Tuning a minibinder against a HEAT-repeat protein

The target, HEAT repeats from an unclassified Candidatus Methanoperedenaceae: MRNYAALKLGQSRSERASDTLLRQLEVEEDPEVKSHIAFALGALHEVRAVKKLLLLLSDEDPLVRKYAAIALGNIGERGVAERLIRTLETDPNTSVRVYAAIALGKLGGSRAFKALICAMQEDCEEEVRNIAKKAAGLKKEGLPW

The starting minibinder, 76 residues long: DARLSRIFREILERLPGFPLTRPDAIVFAKAFADIIERAASLSPEELEELAEEIVEELEERRRRRRRRERRRRRRR

Predicted starting complex, target first:
């Protein structure tokens, strides 16, 4: 009884945190706060956040787009790869493209790998080319976070 | 709403270094949710105190982790 009750409470607290963060993300307008709620949902591996995070990949603020990409990579749903590939290929912000590449490296898969190879060869920024090479697994060093 | 966003910005400004490691990010996520849930029932001063406690806890966890990592490396 006591072990069961403690287990239920622990599970409830984690699920409650995700519920609270999801509700706040729907109404939050400050880009910095939005970005960190997105990061938090990624850290919790909250699959229910995926649809909203995909919308945030098109947010006007690059900080929001960056943290949405980070969160999607942490959640690990393969179905988001196409949207992250578009971000890597088209986002005007260098930092957003860096983190899209990192997220694709974490997701894995043949489409992600092909996109990383392309970015490694063709992105205009050396920082993106270097991280794409690392994310494709062509270097032994780990990805950040 | 605007009050909550301001408090989160103040917390983020006090945190050293981003991005956090995954274990710290989970603690941060739960603390963030706790602040959201309690914002309506706490005064601005109480929320600021809670934010300070969260920052201090995250810093202490980072220090403990760094010490453990160094010890594990030296044993190898």

The site is mostly helical, with nonpolar target residues such as V33, F39, A40 and L44 alongside charged ones such as D30 and E32. The binder meets it with helix 1, helix 2 and the loop between them. All structures here are models, so read every effect on binding as a prediction. Each step alters the template, meaning the best design so far.

1. Is it true that the A29P variant and the template bind about equally? No, the variant is predicted to bind far worse. Binder A29, in helix 2, rests against target A40 and L44, and with proline the binder finds no reliable placement. Proline lacks a backbone amide hydrogen and probably distorts the helix.

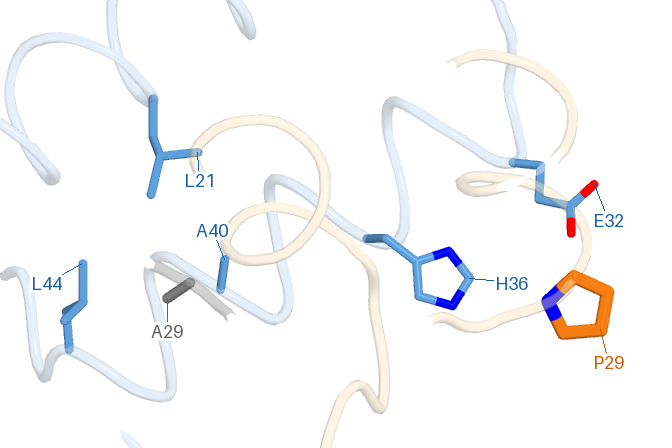
A29P laid onto the earlier pose near target A40 and L44, with the old side chain gray, the new one orange and target residues blue. Only one of the repeated predictions is pictured each time, with dashes for its possible hydrogen bonds; the text goes by what most predictions agree on, which may be fewer bonds.

2. Which binds more strongly, A29V or the template? The template, by a wide predicted margin. Again the model cannot place the binder with confidence. Valine is branched and less suited to helices than alanine, and the space against target A40 and L44 may admit little more than a methyl group.

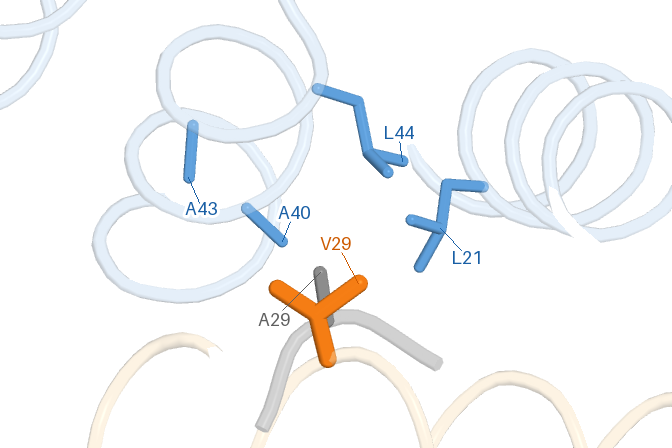
A29V near target L21, A40, A43 and L44.

3. Does the P19K variant hold the target as well as before? No, it is predicted to hold less well. In the binder's loop, P19 lies against target W145, whereas lysine finds no lasting partner. The pose shifts and binder A25 reaches W145, but that probably cannot replace a rigid proline against an aromatic ring.

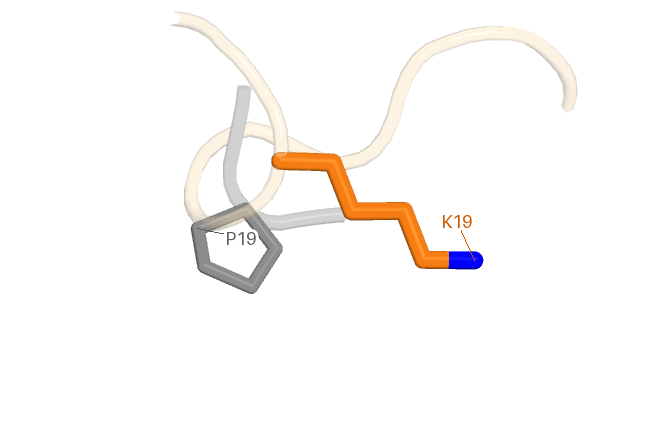
P19K, with the old binder laid onto the new pose and no target residue close enough to draw.

4. Would you rate F28L positive, negative or null for affinity? Positive, the prediction says. This helix 2 position trades contact with target H36 for target F39. Binder L4 also gains target V33, binder L20 gains target W145, and binder D1 forms a backbone hydrogen bond with target E28. The smaller side chain may let the binder settle more closely. F28L enters the template.

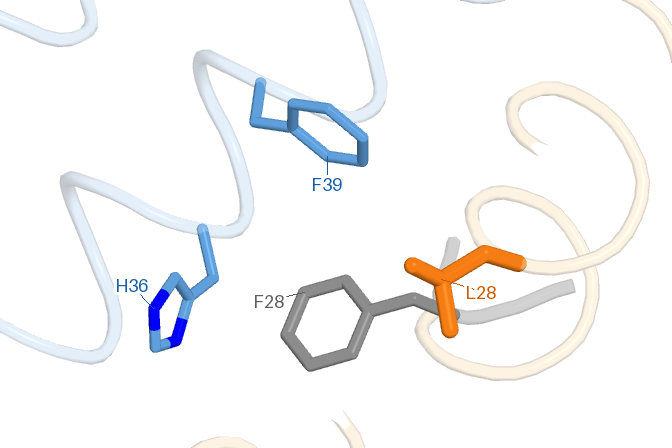
F28L beside target H36 and F39.

5. True or false: the L12F variant and the template bind about equally? False; the variant is predicted to bind better. Leucine at this helix 1 position touches target H36, while phenylalanine keeps that contact and extends to F39 and Y67. A broad ring plausibly suits these aromatic neighbors. L12F is carried forward.

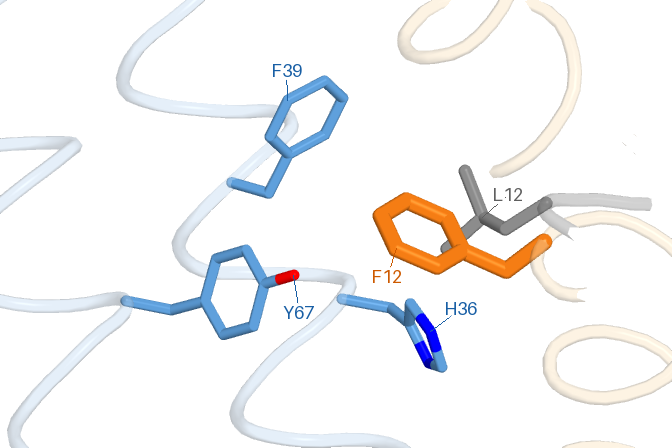
L12F with target H36, F39 and Y67.

6. How does F8Y rank against the template? The template is predicted to bind more strongly. Either ring in helix 1 lies against target V33 and H36, so the contacts do not explain the loss. Tyrosine's hydroxyl may be costly to shield from water here.

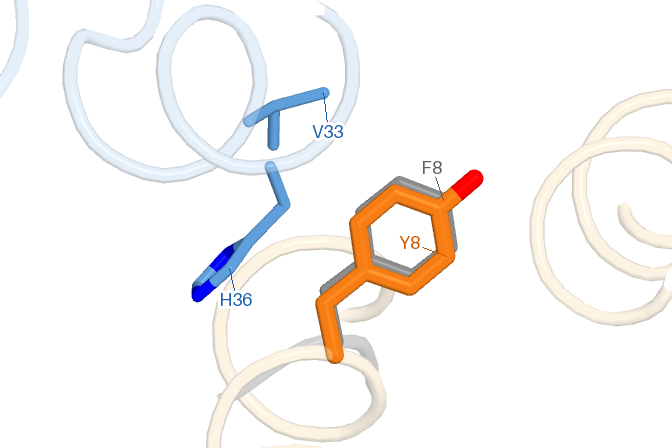
F8Y next to target V33 and H36.

7. With S5R and K30E together, does the binder hold on as well as before? Yes, and even better in the model. In helix 1, serine's hydrogen bond to target E32 gives way to an arginine that lies along D30 and E32 and forms a salt bridge with D30. In helix 2, lysine merely touches target S14, while glutamate nestles against R13, S14 and A17, forming a salt bridge with R13 and hydrogen bonds to the side chain and backbone of S14. Both substitutions pair opposite charges and both are kept, though neither can be credited alone.

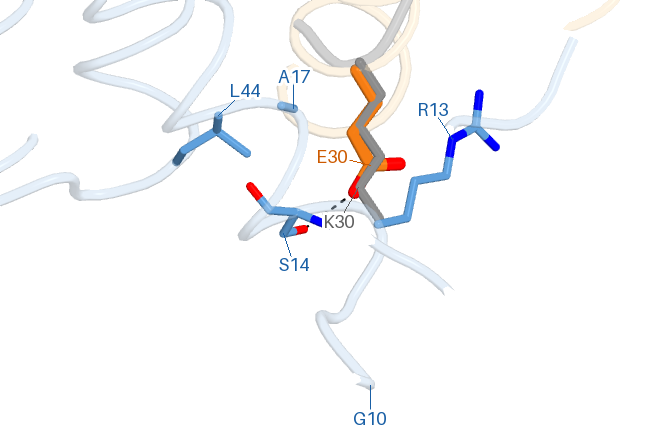
K30E among target R13, S14, A17 and L44.

8. Is I26A positive, negative or null for affinity? Strongly negative, by prediction. Isoleucine in helix 2 presses against target L44, but alanine only grazes A43 and L44. Hydrogen bonds from binder R22 to the target's A43 backbone and from binder E30 to its S14 backbone also disappear. Isoleucine seems to help seat its polar neighbors.

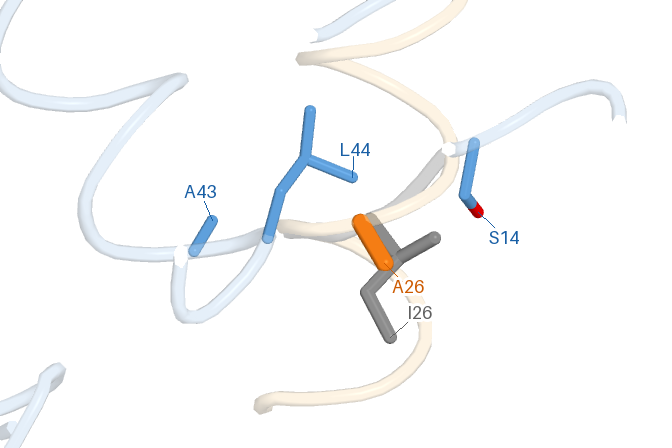
I26A near target S14, A43 and L44.

9. Is it fair to claim that the I36V variant and the template bind about equally? Yes, they are predicted to be about equal. Valine in helix 2 keeps target T20 and Q24 but no longer reaches I37, and binder I26 loses its contact with target L44. The design apparently tolerates this trimming, but the template keeps isoleucine.

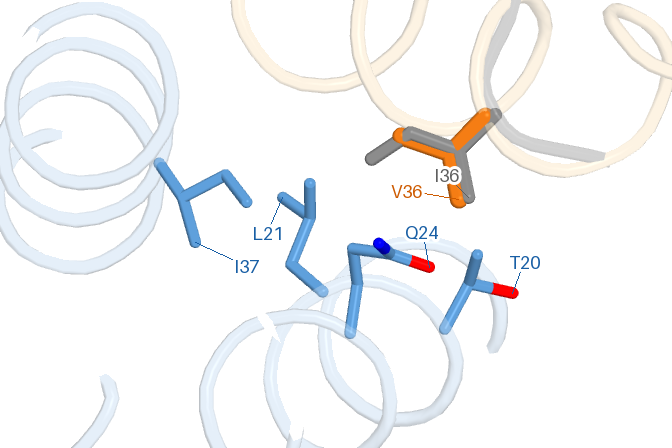
I36V with target T20, L21, Q24 and I37.

10. Which is the stronger binder, F18W or the template? Neither; their predicted binding looks equivalent. In the template, loop residue F18 has no persistent target contact, while tryptophan reaches target F39. An added contact need not bring a gain, and F18 stays.

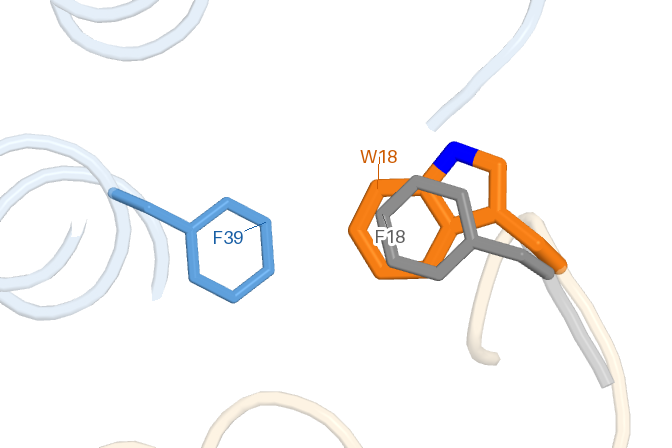
F18W beside target F39.

11. Does the F32M variant still grip the target as well? Yes, and it is expected to grip better. Phenylalanine in helix 2 touches target H36, and methionine adds A40. Its flexible chain may fit this space better than a rigid ring, even though binder F12 loses target Y67 and binder A33 loses target L21. F32M joins the template.

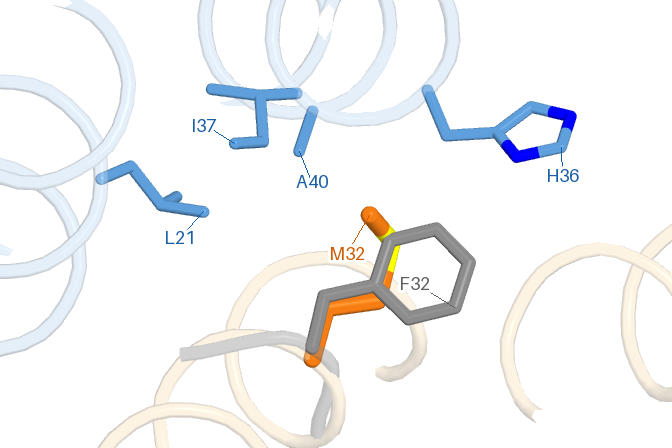
F32M among target L21, H36, I37 and A40.

12. How would you rate L58A for affinity: positive, negative or null? Strongly negative in the model. Neither residue at this helix 3 position makes steady contact with the target, yet the salt bridge between binder D34 and target R13 is lost. Leucine may support the binder's own fold and so position helix 2.

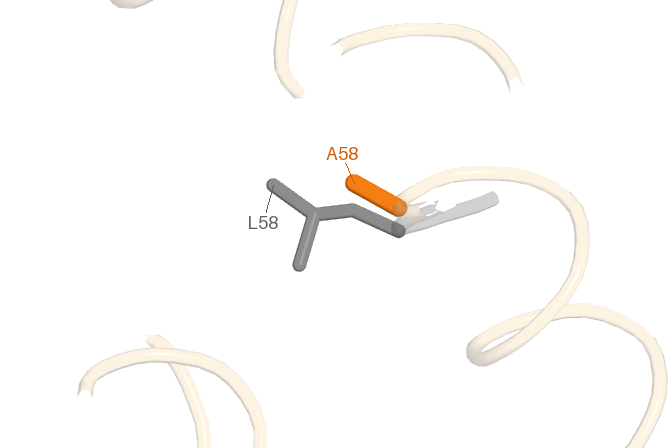
L58A, with no target residue close enough to draw.

13. Is it true that I26A, now made alongside M32, binds about as well as the template? No, it is predicted to bind worse. Isoleucine's contact with target L44 dwindles to a brush with S14 and L44. Binder R22 loses its hydrogen bond to target A43, and binder D34 its salt bridge to target R13. Binder A25 moves from target F39 to A43 and binder L20 picks up F39, apparently without making up the loss.

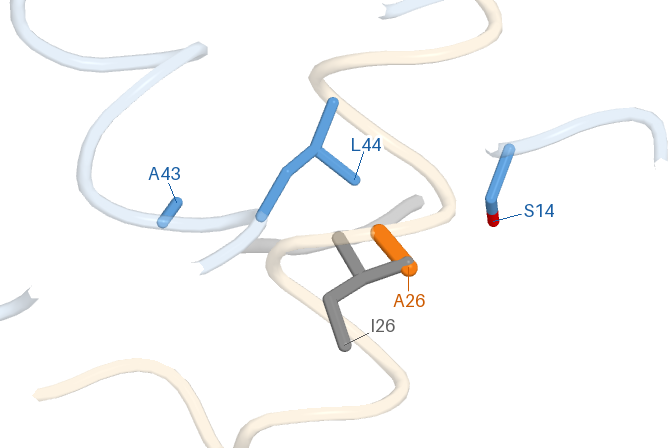
I26A beside target S14, A43 and L44.

14. Which ranks higher, I26A combined with R76Q or the template? The template is predicted to bind more strongly. Alanine hardly reaches target L44, and binder R22, A25 and D34 again lose their links to target A43, F39 and R13, respectively. Position 76, at the binder's tail, stays clear of the target either way. Since I26A alone also falls short, it is the likely cause.

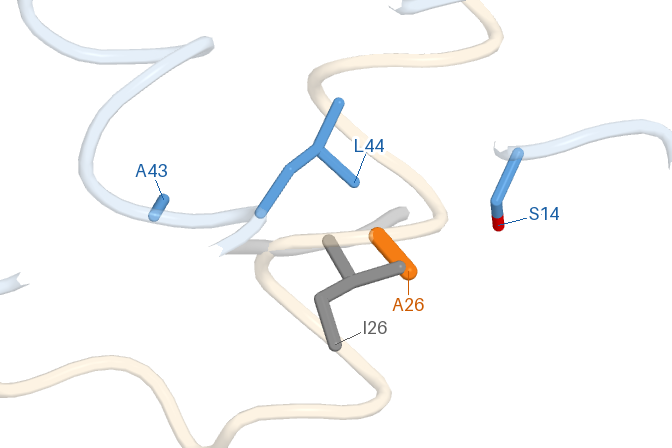
I26A, from the paired substitution, near target S14, A43 and L44.

15. Does the I26Y variant hold on as well as the template? No, its predicted hold is weaker. Tyrosine keeps contact with target L44, but binder A25 and L20 rearrange as in step 13, and the hydrogen bonds from binder R22 to target A43 and binder D1 to target E28 vanish. With both smaller and larger replacements faring worse, isoleucine's shape probably matters.

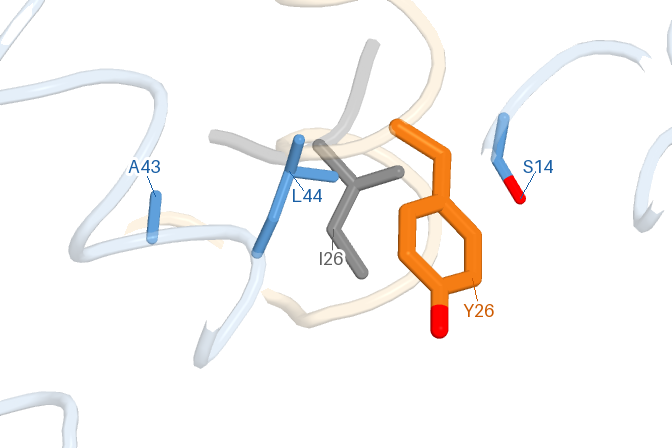
I26Y near target S14, A43 and L44.

16. Would you call A25Q positive, negative or null for affinity? Most likely null, according to the model. Alanine in helix 2 touches target F39 and W145, while glutamine keeps only F39. There seems to be room for a longer polar side chain, but no benefit, so A25 remains.

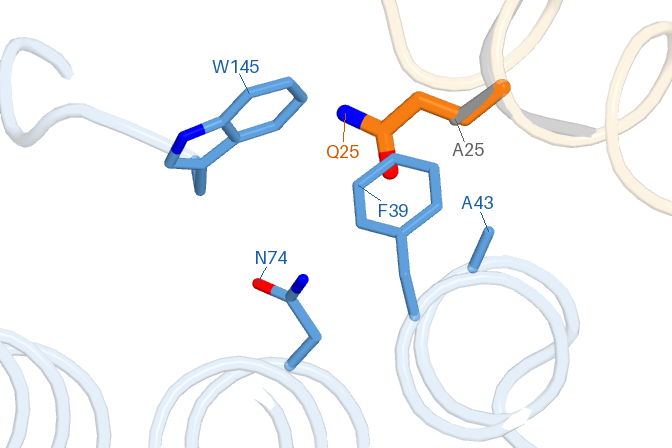
A25Q with target F39, A43, N74 and W145.

17. True or false: the R72G variant and the template bind about equally? True, as predicted. Neither residue has a lasting target contact. Glycine tends to loosen helices, but this late in helix 3 that may matter little. The template is unchanged.

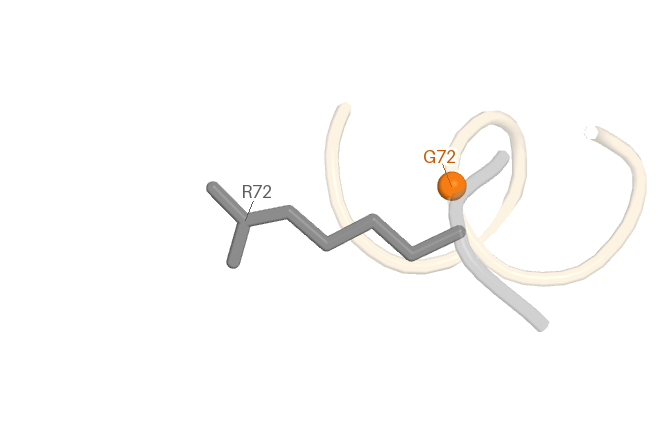
R72G, with no target residue near enough to draw.

18. Which binds more strongly, the variant with P16E and V55I or the template? Neither; they are predicted to be about level. Position 16 in the loop and position 55 in helix 3 lack steady target contacts before and after. Binder A25 loses target F39 at no evident cost, and neither substitution is kept.

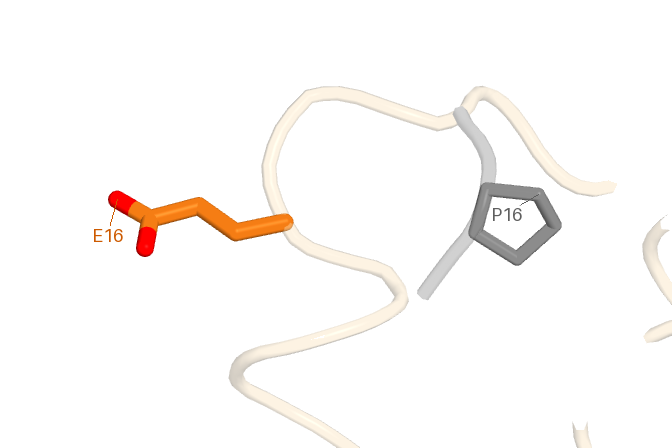
P16E, with the old binder laid onto the new pose and no target residue close enough to draw.

The best design is that of step 11, carrying S5R, L12F, F28L, K30E and F32M. It is predicted to bind far better than the start, with a confidently modeled interface.

Its sequence: DARLRRIFREIFERLPGFPLTRPDAIVLAEAMADIIERAASLSPEELEELAEEIVEELEERRRRRRRRERRRRRRR

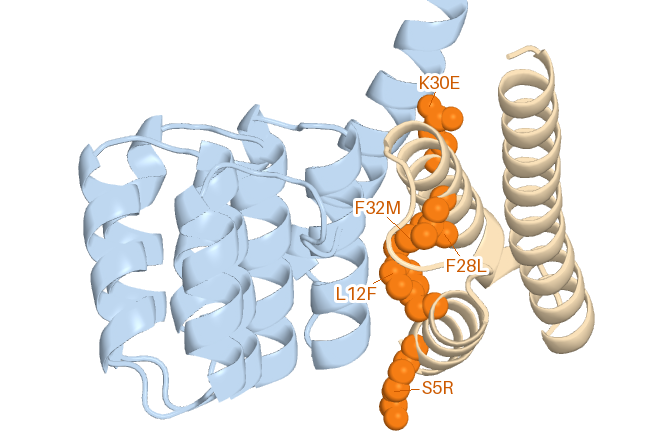
The final complex, with the target pale blue, the binder pale orange and side chains that differ from the start as orange spheres.

What does this target want? The predictions favor a closely fitted nonpolar center. On helix 2, that means small alanine at 29 against target A40 and L44, isoleucine at 26 against L44, flexible methionine at 32 against H36 and A40, and leucine over phenylalanine at 28. On helix 1, they favor phenylalanines at 8 and 12, covering target V33, H36 and F39, and in the loop a proline at 19 against W145.

Around that center, they favor complementary charges, with binder R5 facing target D30 and binder E30 facing target R13, though these are tested only as a pair. Binder positions 18, 25 and 36 tolerate the substitutions tried. The predictions argue against proline or valine at 29, alanine or tyrosine at 26, tyrosine at 8, lysine at 19, and shrinking L58 to alanine, even though it lies away from the interface.